# Fitting a minibinder to a Bacteroidota toxin

A tyrosine stands out on this target, a toxin from Bacteroidota: it touches both of the helices that a 93-residue minibinder lays across the site. Around it lie hydrophobic side chains and several acidic ones.

Target sequence: MPKYDFLISIKAKEDLQRIWEYTFENWSENQADDYYLSIVNKIEQICDHPFSGIDCDFIRAGYRKAWIKSHVIFYRLASNHTIEIIRILHQKQDVNPDLFL

Starting binder: DKFEKSKSGGSPPGNPAERNYQAIKISKESREYRENLIKDKGIKDKEKVFELVVKFIKEVVEKNEKLSKKDKKFVERLLIKQQKKQLEKIFNQ

Predicted structure:
Amino acid sequence: MPKYDFLISIKAKEDLQRIWEYTFENWSENQADDYYLSIVNKIEQICDHPFSGIDCDFIRAGYRKAWIKSHVIFYRLASNHTIEIIRILHQKQDVNPDLFL
Amino acid sequence: DKFEKSKSGGSPPGNPAERNYQAIKISKESREYRENLIKDKGIKDKEKVFELVVKFIKEVVEKNEKLSKKDKKFVERLLIKQQKKQLEKIFNQ
């Protein structure tokens, strides 16, 4: 299976920034770095195995989700062997379609 | 909701989120470089692989025109830590 490239939405880039800042403010730089890297590593794993995520058509057709620690990475498969990272949301956050508009 | 394209050219220089995109992009490039060293070049010395990967990261980050000086330090610190951990897993079985 070919490796996929990735695209990342503006909102997902902001999600990742907020996760690092929150972890830094509440724990430590080392823990913020480790959590950040766990998300980065998961994105790379998704690129290697783009169909490994769970189908979440109930939010929007073609969306998939994958868990990492306390967060969920929402993504979809685009043409040209590319995944699109749409949002990175806390697992306890209520998920509704407006978060993806 | 608007889905904005966020390829390397989609964020202006100095955007706070650009650092996060570049970190992921360079992480992927660094992993591919590391895998080439191990798989294709057959280097079996963990410390030699780490030395080469760190050199790669420093060169790629320093030449990156999308990152501020502060963001270069952030990305470099993170990716060196990442690769050290990954190499420990790979070589410690």

All structures and binding outcomes here are predicted by computer, and none comes from an experiment. Each variant is made from, and compared with, the working design, meaning the best binder so far. Changes are always to the binder.

## The aromatic patch and its neighbours

Q: What happens with Ser6 to Lys in a loop and Phe74 to Leu in helix 3?

A: Computed binding goes down. Phe74 rests against the target's Trp20 and Tyr36, whereas leucine finds no lasting partner. Position 6 has none before or after, so losing the aromatic ring is the likelier cause.

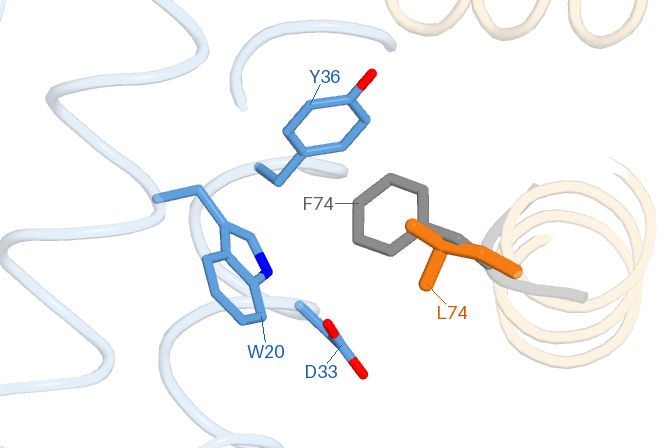
Phe74 to Leu near target Trp20, Asp33 and Tyr36, with the old side chain gray, the new one orange and target residues blue. These views use one predicted model apiece and draw its polar contacts as dashes; some don't hold up in repeat predictions, and the text doesn't count them.

Q: How do Ala17 to Glu and Ile24 to Leu, both in helix 1, fare?

A: Computed binding falls sharply. Leu24 still meets the target's Phe6, Val40 and Ile43, but Glu17 only grazes target Ile10 and Lys13, where alanine sat against Lys13. The binder shifts, and its Lys28 loses a hydrogen bond to the backbone of target Tyr4. Either the added bulk at 17 or the different branching at 24 could be responsible.

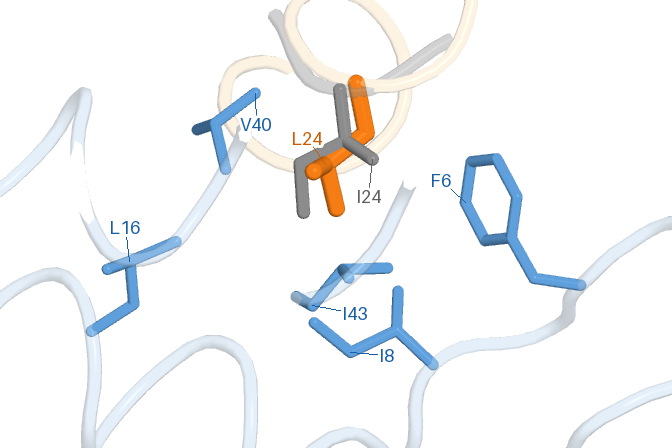
Ile24 to Leu among target Phe6, Val40 and Ile43.

Q: What follows from Glu4 to Gln in the loop and Arg77 to His in helix 3?

A: The variant lowers computed binding. Arg77 forms salt bridges with the target's Glu29 and Asp33, while the shorter, mostly neutral histidine manages only a hydrogen bond to Asp33. Position 4 has no stable contact, which points to the lost charge pairing.

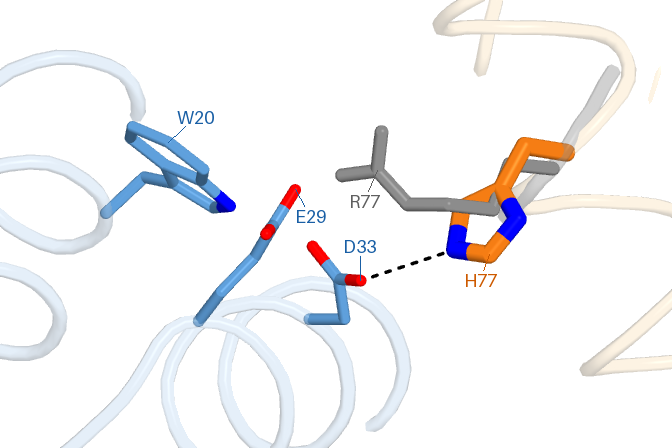
Arg77 to His beside target Trp20, Glu29 and Asp33.

## Where the two helices meet the target

Q: Suppose Lys2 to Gln and Glu4 to His join Lys28 to Ile in helix 1 and Leu78 to Tyr in helix 3. What results?

A: Computed binding drops steeply, and no reliable complex is predicted. Lys28 had reached the target's Tyr4 backbone, Phe6 and Cys47, and Leu78 had nestled among target Asp33, Tyr36 and Leu37. A branched isoleucine or a bulky tyrosine may fit poorly there, but their effects cannot be separated.

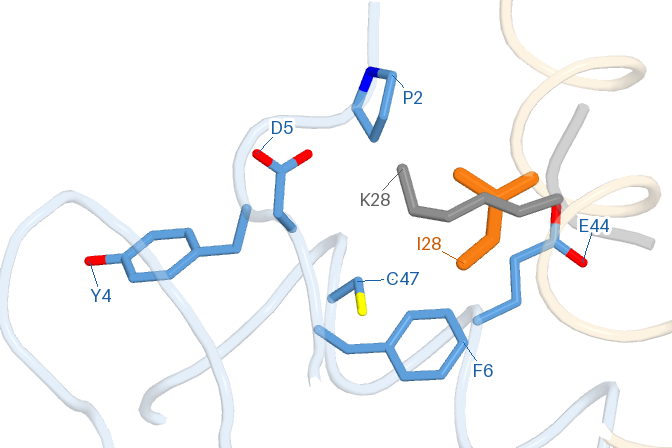
Lys28 to Ile near target Tyr4, Phe6 and Cys47.

Q: What do Ser6 to Tyr, Ala17 to Pro, Tyr21 to Leu and Arg77 to Lys do together?

A: They take computed binding far down. The binder sits in a different arrangement, with Tyr6 against the target's Phe6 and Ile8 and its backbone hydrogen-bonded to that of Phe6. Meanwhile positions 17, 21 and 77 all disengage, Tyr21 of helix 1 having previously covered that same Phe6 and Ile8. The new loop contact apparently cannot replace what the helices lose.

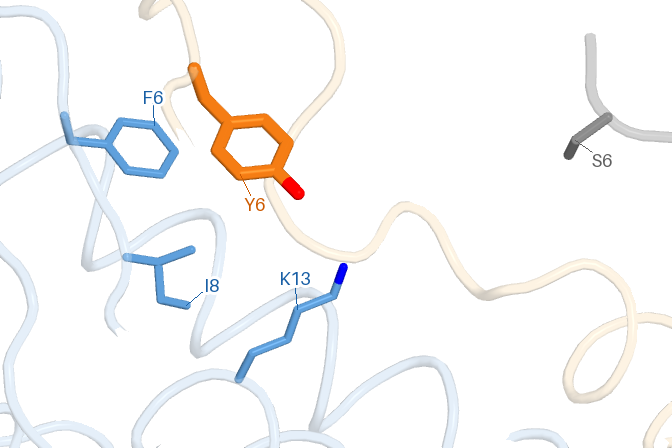
Ser6 to Tyr near target Phe6, Ile8 and Lys13, with the old binder laid onto the new pose.

Q: How about Asn20 to Asp, Ile24 to Val and Lys25 to Arg in helix 1, with Leu78 to Ala?

A: Computed binding goes down a long way, leaving the binder's placement uncertain. In the working design, Asn20 hydrogen-bonds to the target's Gln17, Tyr36 and Lys13 backbone, while Lys25 only brushes target Phe6. Shrinking Ile24 and Leu78 plausibly weakens hydrophobic contact on both helices, and aspartate puts a charge beside target Leu16, though no single change can be blamed.

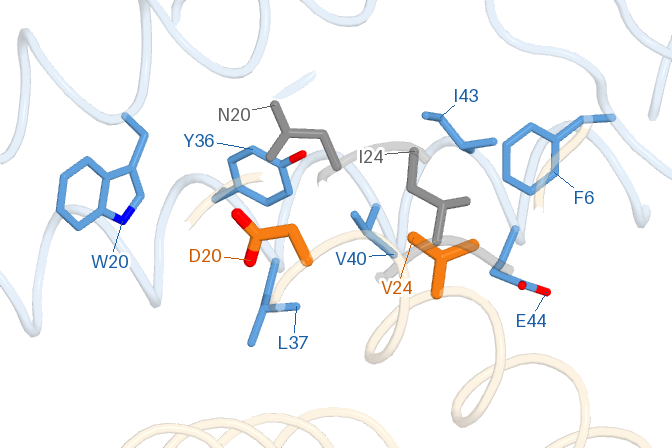
Ile24 to Val and Asn20 to Asp, with target residues including Phe6, Tyr36, Val40 and Ile43.

## The aromatic patch and the acidic edges

Q: What is the effect of Phe3 to Leu, Ala23 to Gly, Arg31 to Ile and Phe74 to Leu?

A: Computed binding is much lower, with no dependable structure for the complex. Isoleucine cannot make the salt bridges that Arg31, in helix 1, forms with the target's Glu44 and Asp48. Glycine removes the methyl group lying on target Tyr36 and may loosen that helix, and the ring at 74 is gone again. Any of these could contribute; Phe3, in the loop, has no persistent contact to lose.

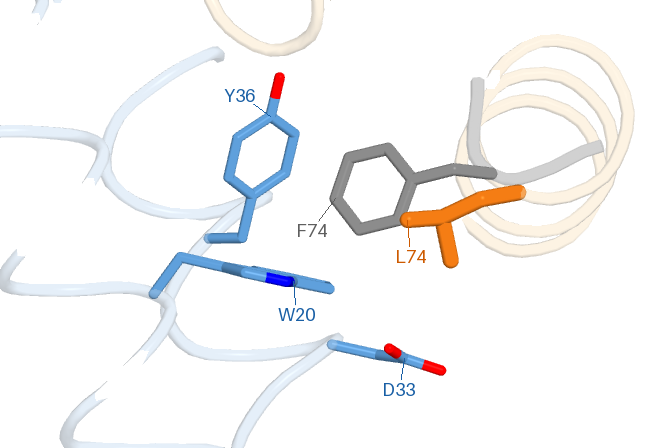
Phe74 to Leu beside target Trp20, Asp33 and Tyr36.

Q: Where do Glu4 to Asp and Phe74 to Tyr lead?

A: Computed binding falls a great deal, and the binder cannot be placed with confidence. Since Glu4 has no steady partner, one inference is that the space by target Trp20 and Tyr36 accommodates an added hydroxyl poorly. There are no new contacts to confirm this.

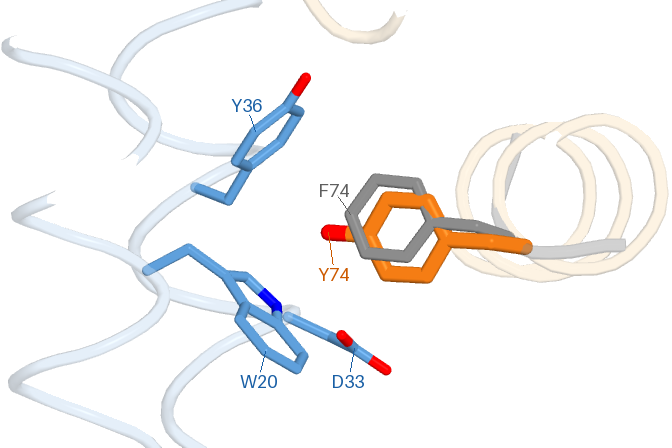
Phe74 to Tyr near target Trp20, Asp33 and Tyr36, with the variant laid onto the earlier design's pose.

Q: What comes of Lys2 to Glu, Ser11 to Pro, Arg77 to Lys and Gln86 to Glu?

A: A large drop in computed binding follows. Lys77 holds neither of arginine's salt bridges. Further along helix 3, Gln86 had hydrogen-bonded to target Asn41, but in the shifted complex Glu86 lies against target Glu29, where like charges probably repel. The binder's Lys81 also lets go of target Asn30 and Leu37, and the loop changes add almost no contact.

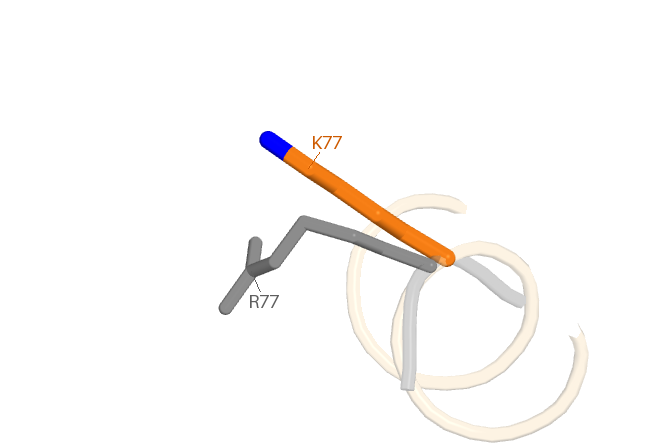
Arg77 to Lys, with the old binder laid onto the new pose and no target residue near enough to draw.

## Around the central tyrosine

Q: What happens with Gly14 to Ser in the loop and Ala23 to Thr in helix 1?

A: Computed binding goes up, and both changes enter the working design. Thr23 lies against target Tyr36 as alanine did, and position 14 still has no regular partner. The binder's Lys81 trades its hydrogen bond with the target's Asn30 backbone for a salt bridge with Asp33. That bridge, fuller coverage of the tyrosine or a less flexible loop might each help, but the contacts do not settle which.

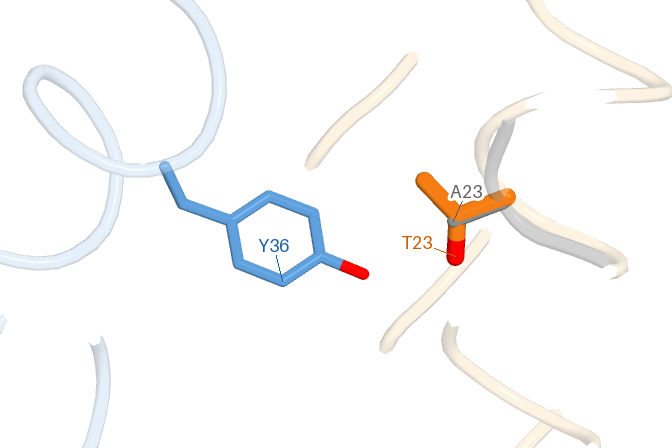
Ala23 to Thr beside target Tyr36.

Q: How does this design respond to Lys28 to Arg, Arg77 to Leu, Leu78 to Tyr and Lys85 to Val?

A: Its computed binding plunges, and no trustworthy arrangement emerges. Arg77 had paired with the target's Glu29 and Asp33, and Lys85 with Asp34. Facing those acids with hydrophobic side chains on helix 3 is probably costly, although the larger residues at 28 and 78 may also matter.

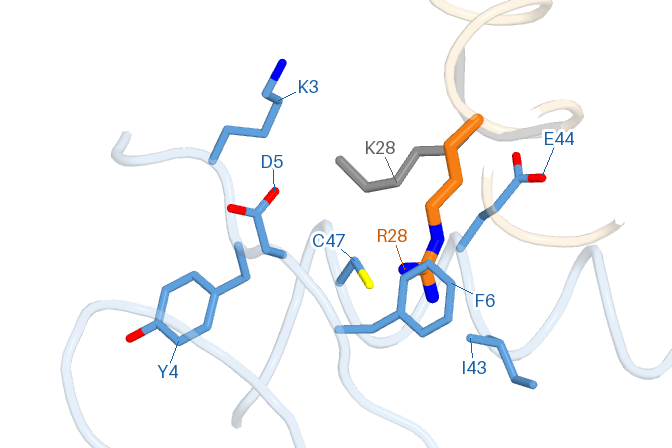
Lys28 to Arg near target Tyr4, Phe6, Glu44 and Cys47, with the variant laid onto the earlier design's pose.

Q: What do Asn20 to Phe and Arg77 to Tyr bring?

A: They send computed binding far down, without a credible model of the complex. Phenylalanine cannot make Asn20's side-chain hydrogen bonds and may crowd the target's Leu16 and Tyr36. Tyrosine at 77 lacks the charge that paired with target Glu29 and Asp33. Either change could account for the loss.

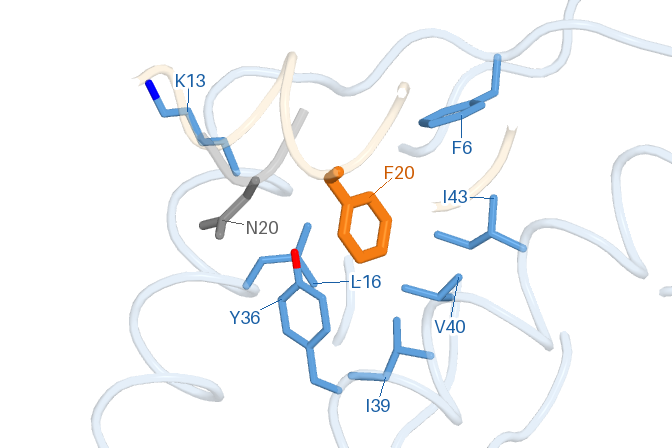
Asn20 to Phe among target residues including Lys13, Leu16 and Tyr36.

## Along helix 1 and across to helix 3

Q: Consider Asp1 to Asn, Tyr21 to Glu, Lys28 to Met and Lys85 to Gln. How does the variant compare?

A: Computed binding rises, and all four changes are carried forward. Glu21 gives up target Phe6, stays against Ile8 and gains a salt bridge to Lys13. Met28 loses lysine's hydrogen bond to the target's Tyr4 backbone, but its flexible, nonpolar chain lies along Phe6, Glu44 and Cys47.

Gln85 holds target Asp34 by a hydrogen bond in place of a salt bridge, and position 1 remains unengaged. Elsewhere, Lys81 leaves target Asp33 and returns to the Asn30 backbone, while Gln86 releases target Asn41. The new contacts at 21 and 28 are plausible contributors, but the gain belongs to the set.

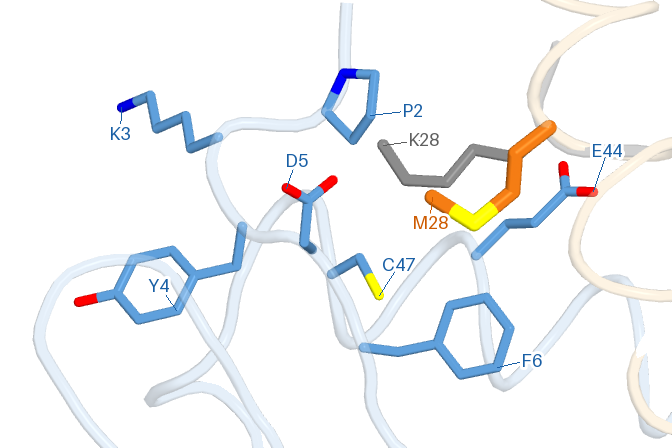
Lys28 to Met near target Tyr4, Phe6, Glu44 and Cys47.

Q: What follows from Asn20 to Ser with Met28 to His?

A: Computed binding goes down. Ser20 touches target Lys13 and keeps only the hydrogen bond to Tyr36. His28 merely skims target Glu44, leaving Phe6 and Cys47, and the binder's Arg31 loses its salt bridge to Glu44. Poorer packing around 28 is a reasonable explanation, though serine may share the responsibility.

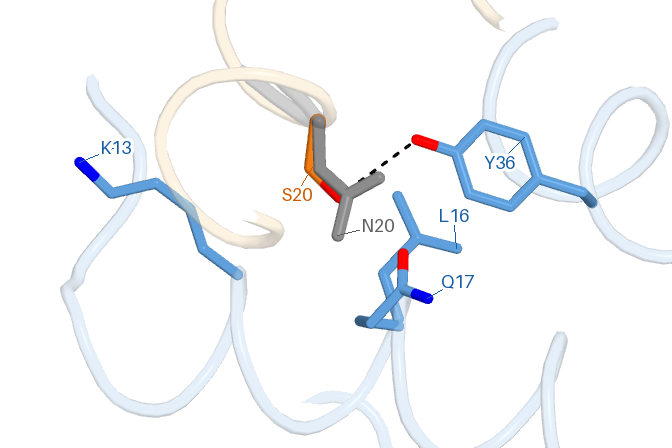
Asn20 to Ser beside target Lys13, Leu16, Gln17 and Tyr36.

Q: How do Arg31 to His and Phe74 to Asn fare?

A: Computed binding declines steeply. His31 touches the target's Glu44 and hydrogen-bonds to Asp48, but forms no salt bridge, and Asn74 leaves target Trp20 and Tyr36. The binder slides, bringing its Pro13 and Pro16 onto Trp20, while its Arg19 loses a hydrogen bond to target Gln17. The original side chains seem to help hold the helices in position.

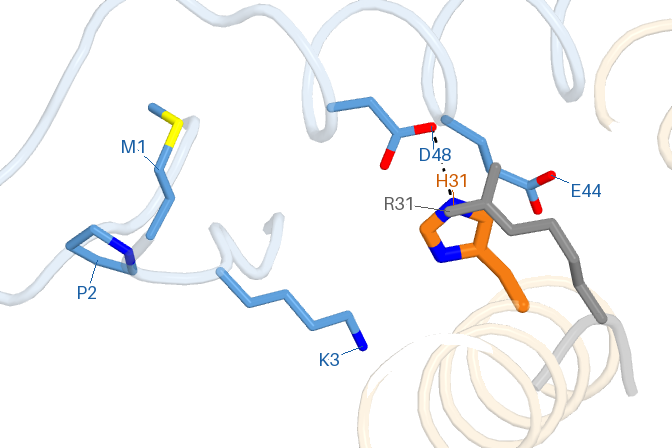
Arg31 to His with target residues including Glu44 and Asp48.

Q: What is the effect of Asn20 to Ala with Met28 to Leu?

A: Computed binding stays about level, and the working design is kept. Ala20 touches target Lys13 with none of asparagine's hydrogen bonds, and Leu28 settles against the target's Pro2, Phe6 and Glu44. Either those bonds contribute less than they appear to, or leucine offsets their loss. Comparison with the serine and histidine variant suggests that staying in contact with Phe6 matters at 28.

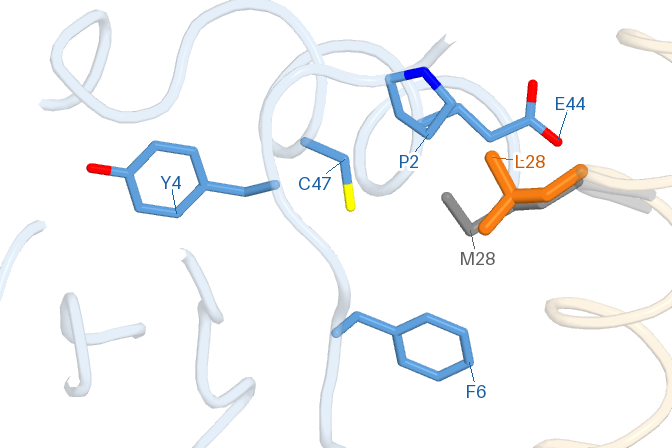
Met28 to Leu near target Pro2, Phe6, Glu44 and Cys47.

## The whole interface

The best design combines Asp1 to Asn, Gly14 to Ser, Tyr21 to Glu, Ala23 to Thr, Lys28 to Met and Lys85 to Gln. Its computed binding is far above that of the starting binder, and its interface is predicted with confidence.

Final binder: NKFEKSKSGGSPPSNPAERNEQTIKISMESREYRENLIKDKGIKDKEKVFELVVKFIKEVVEKNEKLSKKDKKFVERLLIKQQKQQLEKIFNQ

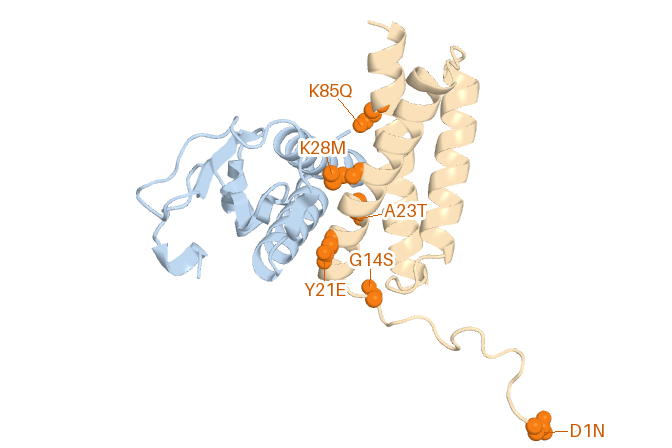
The whole final complex, with the target pale blue, the binder pale orange and side chains that differ from the start as orange spheres.

The predictions favor a hydrophobic centre with complementary charges around it, though every variant combines changes, so each preference is an inference. In the centre, they favor Phe74 against the target's Trp20 and Tyr36, Leu78 against Tyr36 and Leu37, and Ile24 against Phe6, Val40 and Ile43. Threonine suits binder position 23, methionine or perhaps leucine suits 28, and position 20 takes asparagine or, alongside Leu28, alanine.

At the edges, they favor Arg31 facing the target's Glu44 and Asp48, Arg77 facing Glu29 and Asp33, Lys81 and Gln85 facing Asp34, and Glu21 facing Lys13. They argue against replacing Phe74, even with tyrosine, and against giving up either of those arginines, even for lysine at 77. Rings at binder positions 20, 28 and 78, and an acid at 86, appear only in variants with lower computed binding and are best avoided.